# Mutating an antibody Fv against a DUF7673 protein

The surface this antibody covers is mostly helix, a stretch near the target's C-terminus where acidic side chains lie beside an arginine and a tryptophan. The target is a DUF7673 domain-containing protein from Pseudomonadota. All structures and effects here come from computational prediction, and real binding may differ.

Target: MAGIDLDTRAALERLIAVAQGDTGQSRHVADLLLAWINTCESGGFDPTSLWAIDDALVADSLRLITWVARNRVYPDELGYGDTFEALWRQWRAHTPLL

Starting Fv: VH: EVKLEESGGGLVQPGGSMKLSCATSGFTDDLKLTDWVRQSPEKGLEWVAEILSEEFNGATYYAESVKGRFTISRDDSKRRVYLQMNTLRAEDTGIYYCTGSGEFFIPFAYWGQGTLVTVSA VL: DVVMTQTPLSLPVSLGNQASISCRSSQSLLLYRGNALLHWYLQKPGQSPKLLIYKASNRFSGVPDRFSGSGSGTDFTLKISRVEAEDLGVYFCSQDRQAPFTFGSGTKLEIK

The two are predicted to dock like this:
């Protein structure tokens, strides 16, 4: 069972809430989250996207990236399978990236 | 045992309107996806529209060929999904299936029996 | 759009023999960890389609183990060991990786 600390889980959940929205920041955060589950997809994650989101979201993103680098665990193993599948449907299946 | 049952099909003239209904029963509160898929001899099976459950904000999506003319909607209190079809064309003729799934990556897991829509002068 | 090409279009088979149906996509259907968003359906005469195989190789609930799927990327195969009369009908592959979600034109499995 993968262990995720409370602060990182809170950061992940804040990022998910933003990605579920429909703003410009929502797309940038969704790109980050979805890169975790498929780095071979067109439109992966462009690090300069962090220039276009709020500083608090940048901090959350960097915390998450650091955690993922140290833990070989996918979101479904943390209980976020359905959530990430919905994000994929919204931002990849129905919304082509360029 | 998820069950889907379509109704509302029939004969309609080009330019007309029709509303299809899909009654859902069984463990329908577990469905994440509901899609309309139609079948014709000319085009085979063709995805038409999709609506997500309220848990996922009831988002709707459409095939380009029907965008602006068709509207998918849901009424959870009645356990129904609808397809409002306006400005109907001959190419919309086919058997319309209501489909559902409890998992995003297992599409069209359950199918109704289909309802025939004929668009003809 | 992702084009789904099935071969053969018609497949006569003797009962008890193996059947093999091919589906090719115009784009990769891979997601992650080897999952491919390729699915197989059977439409028996006079019925609506029913799901057989999801994500290339997983049998849906109630599907007999004589049905198996394989493949990755763009090339997929459905195999039926020991074909039975109840297996007759039209088999479709489909993808839901990229809207519009698309189906193959079908392979009719029929008695030789």

Numbering runs sequentially along each chain. Antibody residues are labelled heavy or light, and all others belong to the target.

At the start, target Arg89 forms salt bridges with heavy Glu50 and light Asp96, while heavy Lys32 pairs with target Asp82. Each step is compared with the baseline, the best design so far.

## Heavy L52Y/F105L

The predicted effect of heavy L52Y/F105L is favorable for binding. In CDR-H2, heavy Leu52 makes no steady contact, whereas tyrosine packs on target Arg89 and hydrogen-bonds to the backbone of Ala86 and Gln90. In CDR-H3, heavy Leu105 keeps the phenylalanine's contact with target Glu85 but loses Trp88, which light Leu37 picks up. This step cannot apportion credit, and both mutations enter the baseline.

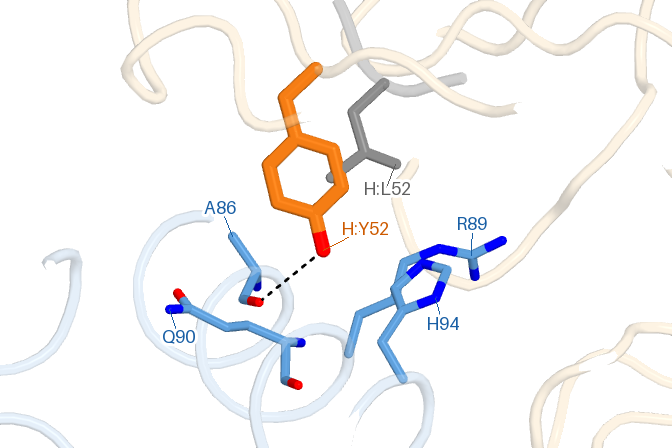
Heavy L52Y beside target Ala86, Arg89, Gln90 and His94, with the old side chain gray, the new one orange and target residues blue. These views use one predicted model apiece and draw its polar contacts as dashes; the text follows the consensus of the predictions, so the two can differ.

## Heavy E50P with light Y32I

As a variant of the baseline, heavy E50P with light Y32I is predicted to be a far weaker binder. Heavy Pro50 packs on target His94 but cannot replace glutamate's hydrogen bond to it or the salt bridge to Arg89. In CDR-L1, light Ile32 keeps target Ile37 but trades Trp88 for Asp76 and Gly81. The pose shifts, and heavy Lys32 parts from Asp82. Either mutation could be responsible.

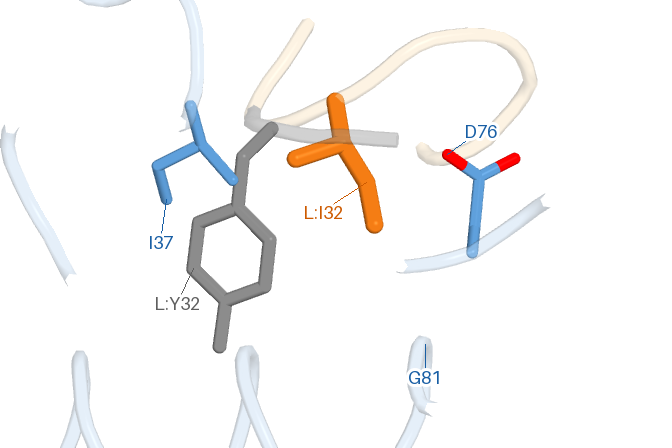
Light Y32I near target Ile37, Asp76 and Gly81, with the old binder laid onto the new pose.

## Heavy L105P with light L30W

If the baseline undergoes heavy L105P and light L30W, the complex is expected to form much less readily. Heavy Pro105 contacts target Asp82 instead of Glu85, and the heavy Lys32 salt bridge disappears. Light Leu30 only grazes target Glu41, and tryptophan finds no lasting partner. Proline may distort CDR-H3, though its effect is not isolated.

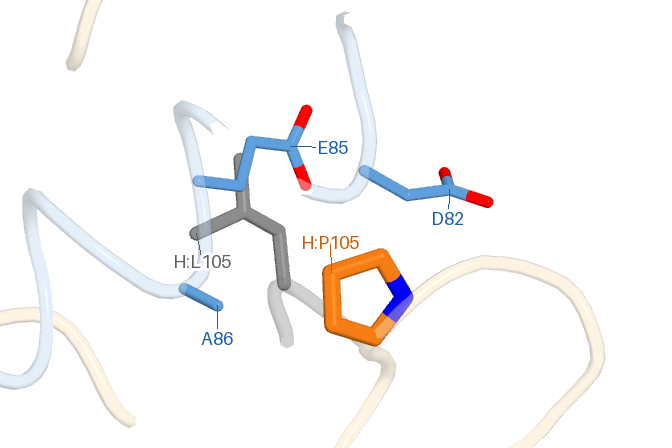
Heavy L105P near target Asp82, Glu85 and Ala86, with the old binder laid onto the new pose.

## Light R97Y

Built from the baseline, light R97Y is predicted to bind neither more strongly nor more weakly. In CDR-L3, tyrosine packs on target Trp88 as arginine does and adds a hydrogen bond to Glu41. Heavy Tyr52, however, loses its bond to the Gln90 backbone, so gain and loss may cancel. The baseline keeps arginine.

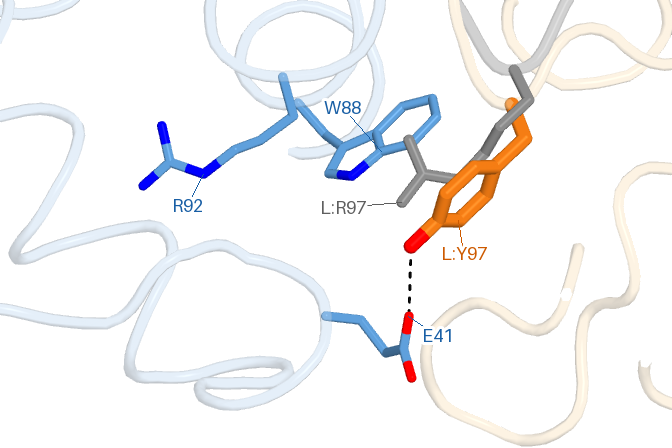
Light R97Y beside target Glu41, Trp88 and Arg92.

## Heavy F104Y with light Q98Y

What heavy F104Y with light Q98Y produces is much weaker predicted binding. In the baseline, heavy Phe104 lies against target Glu85 and Ala86, its backbone hydrogen-bonded to Arg89, while light Gln98 just brushes Ala93 and Pro96. The variant cannot be placed reliably on the target, so there are no new contacts to explain the loss.

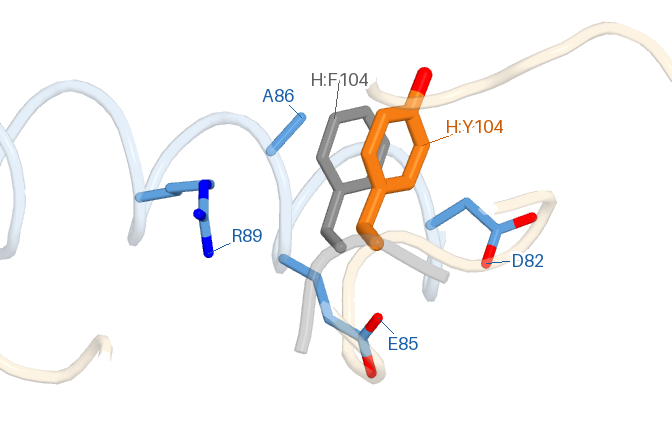
Heavy F104Y near target Asp82, Glu85, Ala86 and Arg89, with the variant laid onto the earlier pose.

## Heavy Y52L

The heavy Y52L form is modelled to grip the target less tightly. Leucine hardly reaches target Arg89 and has no hydroxyl to offer the backbone of Ala86 and Gln90. Because heavy Leu105 stays, this reversion isolates position 52 and supports a real contribution from tyrosine in the model.

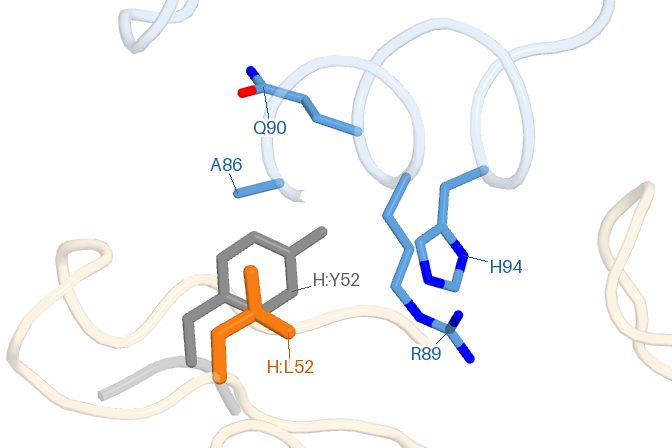
Heavy Y52L beside target Ala86, Arg89, Gln90 and His94.

## Heavy L33M with light L30Y

The computed effect of heavy L33M with light L30Y is strongly unfavorable for binding. In CDR-H1, heavy Met33 packs on target Arg89 just as leucine does, and light Tyr30 gives up a marginal touch on Glu41. These local changes explain little. The damage may be indirect, since heavy Tyr52 loses its hydrogen bonds to the target backbone.

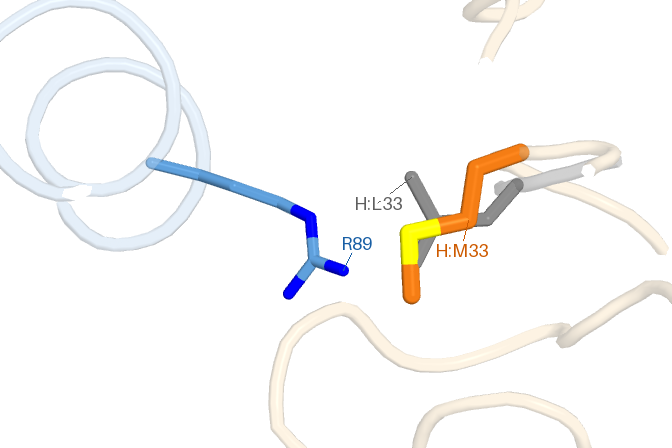
Heavy L33M beside target Arg89.

## Light Y32Q/R97E

Against the baseline, light Y32Q/R97E is a weaker binder in the prediction. Light Gln32 retains target Ile37 but not Trp88, and light Glu97 only skims Trp88 and Ala93. With packing on the tryptophan loosened at both positions, the pose moves. Heavy Lys32 leaves target Asp82 and heavy Leu33 leaves Arg89, and new contacts elsewhere apparently fail to compensate.

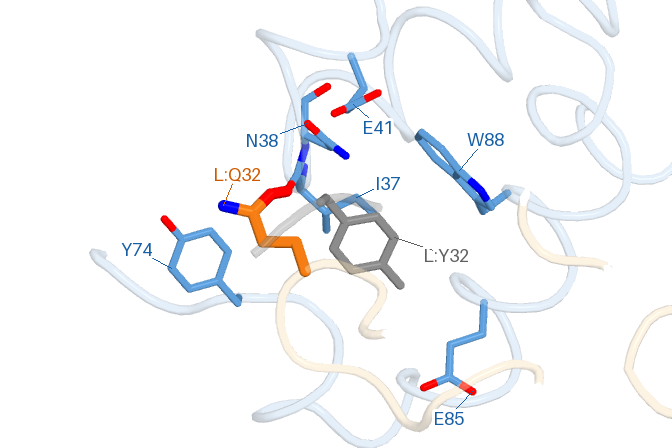
Light Y32Q among target Ile37, Asn38, Glu41, Tyr74, Glu85 and Trp88.

## Light Y32P

With light Y32P, the complex is expected to form less readily. Proline packs on target Ile37, Asn38 and Glu41 but misses Trp88. Again heavy Lys32 and Leu33 lose their partners. This single mutation suggests that the tyrosine ring, spanning Ile37 and Trp88, helps seat the whole Fv, although proline may also alter the loop.

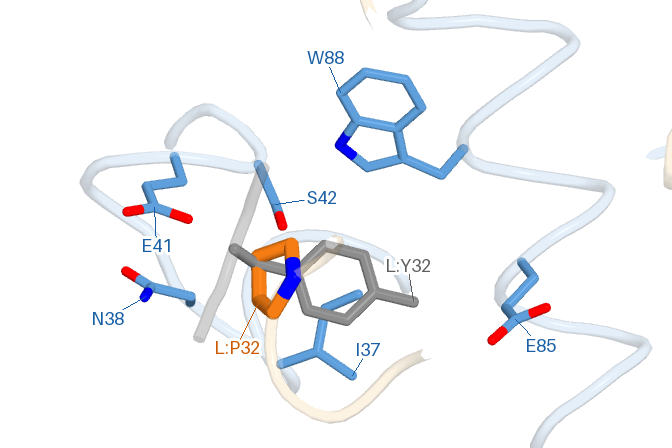
Light Y32P among target Ile37, Asn38, Glu41, Ser42, Glu85 and Trp88.

## Heavy Y52F/P107K

Made from the baseline, heavy Y52F/P107K is predicted to be the weaker binder by far. No dependable pose emerges, so the reasons are conjecture. Heavy Phe52 lacks the hydroxyl available to the target backbone. Heavy Lys107 puts a positive charge where proline lightly touches target Arg89, itself positive.

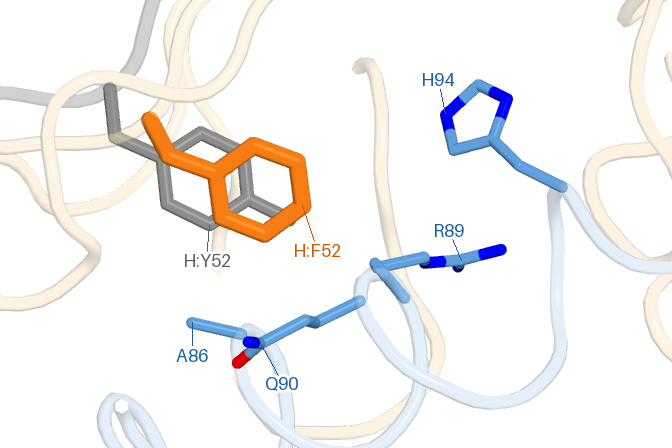
Heavy Y52F with target Ala86, Arg89, Gln90 and His94.

## Heavy F104D with light Y32E

Heavy F104D with light Y32E produces far weaker binding in the model. The variant's placement is too uncertain to read contacts from. Both mutations replace a packing ring with a carboxylate, and heavy Asp104 would plausibly be repelled by target Glu85, on which the phenylalanine rests.

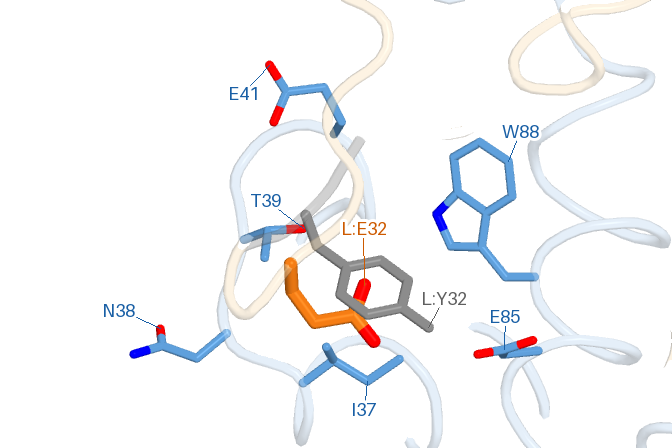
Light Y32E with target Ile37, Asn38, Thr39, Glu41, Glu85 and Trp88.

## Heavy Y52P/F104L

The heavy Y52P/F104L form is predicted to grip the target much less tightly. Heavy Pro52 keeps none of the tyrosine's contacts. Heavy Leu104 preserves the backbone hydrogen bond to target Arg89 and packs on it and Ala86, but loses Glu85. The Fv shifts, pulling heavy Lys32 and Phe56 off target Asp82. Losing tyrosine probably accounts for part of this.

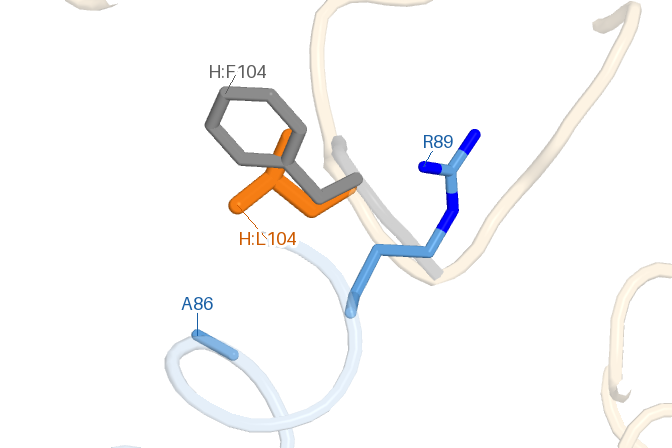
Heavy F104L near target Ala86 and Arg89, with the old binder laid onto the new pose.

## Light R97V

The predicted effect of light R97V is favorable for binding. Valine makes only glancing contact with target Trp88, Arg92 and Ala93, while light Phe101 gains packing on Ala93. The contacts do not clearly explain the gain, though a small side chain may let CDR-L3 settle closer. Valine joins the baseline.

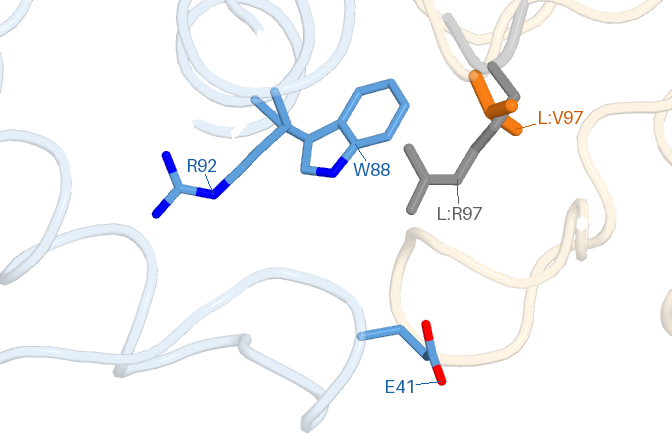
Light R97V beside target Glu41, Trp88 and Arg92.

## Light R33L/F101V

As a variant of this baseline, light R33L/F101V is expected to bind more weakly. Light Arg33 packs on target Ile37 and Tyr74 and forms a salt bridge with Asp76, and leucine does none of this. Light Phe101 covers target Arg89, Ala93 and His94, whereas valine scarcely reaches Ala93. Heavy Leu105 and light Tyr32 and Leu37 also lose Trp88. Neither mutation is carried forward.

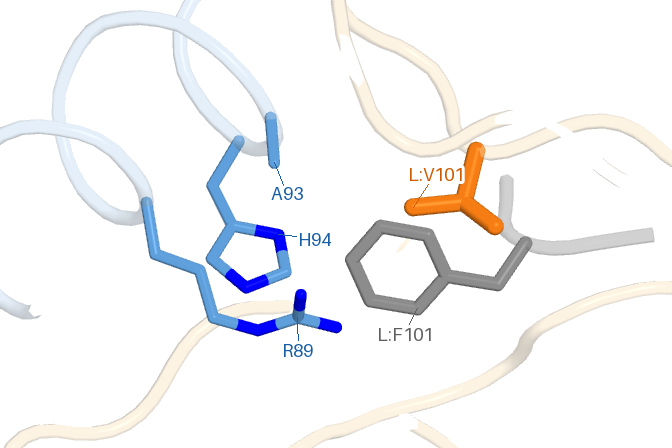
Light F101V beside target Arg89, Ala93 and His94.

## Light R33N/V97Y

If the baseline undergoes light R33N/V97Y, the complex is predicted to form more readily. Light Tyr97 packs on target Trp88, which valine only brushes. Light Asn33 gives up all of arginine's contacts, so the Asp76 salt bridge seems dispensable, pointing to F101V as the likelier culprit in the previous step. Since tyrosine at light 97 was earlier no better than arginine, the gain may depend on asparagine or on the pairing. Both are kept.

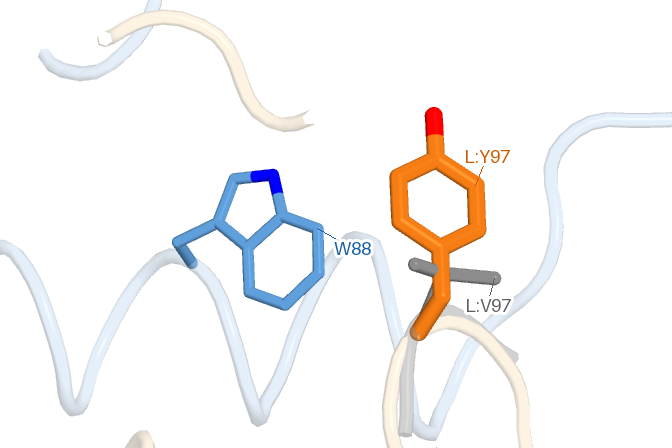
Light V97Y beside target Trp88.

## The resulting design

The best design carries heavy L52Y/F105L and light R33N/R97Y relative to the start. Its modelled interface is confident, and its predicted binding is far better than the starting Fv's.

Final Fv: VH: EVKLEESGGGLVQPGGSMKLSCATSGFTDDLKLTDWVRQSPEKGLEWVAEIYSEEFNGATYYAESVKGRFTISRDDSKRRVYLQMNTLRAEDTGIYYCTGSGEFLIPFAYWGQGTLVTVSA VL: DVVMTQTPLSLPVSLGNQASISCRSSQSLLLYNGNALLHWYLQKPGQSPKLLIYKASNRFSGVPDRFSGSGSGTDFTLKISRVEAEDLGVYFCSQDYQAPFTFGSGTKLEIK

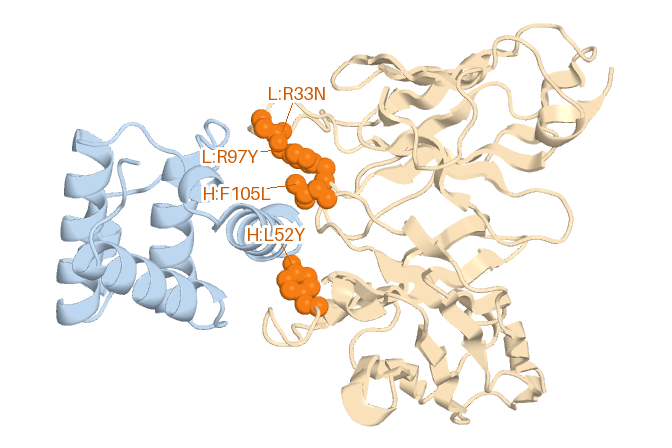
The final complex, with the target pale blue, the binder pale orange and side chains that differ from the start as orange spheres.

## What this target wants

The predictions favor surrounding target Arg89 with carboxylates at heavy 50 and light 96, and with hydrophobic packing from heavy Leu33, heavy Phe104 and light Phe101. Heavy 52 is best served by tyrosine, which can both pack there and hydrogen-bond to the helix backbone. Heavy Lys32 should stay paired with target Asp82, since every variant seen to lose that bridge fares worse.

Around target Trp88, the favored arrangement is tyrosine at light 32 with leucines at heavy 105 and light 31 and 37. Light 97 accepts valine, or tyrosine alongside light Asn33.

The predictions discourage prolines at the contact positions tried, bulky aromatics at light 30, carboxylates in place of packing side chains, and replacing heavy Phe104 or light Phe101. Most of those warnings rest on paired mutations, so they are less secure than the preferences for heavy Tyr52 and light Tyr32.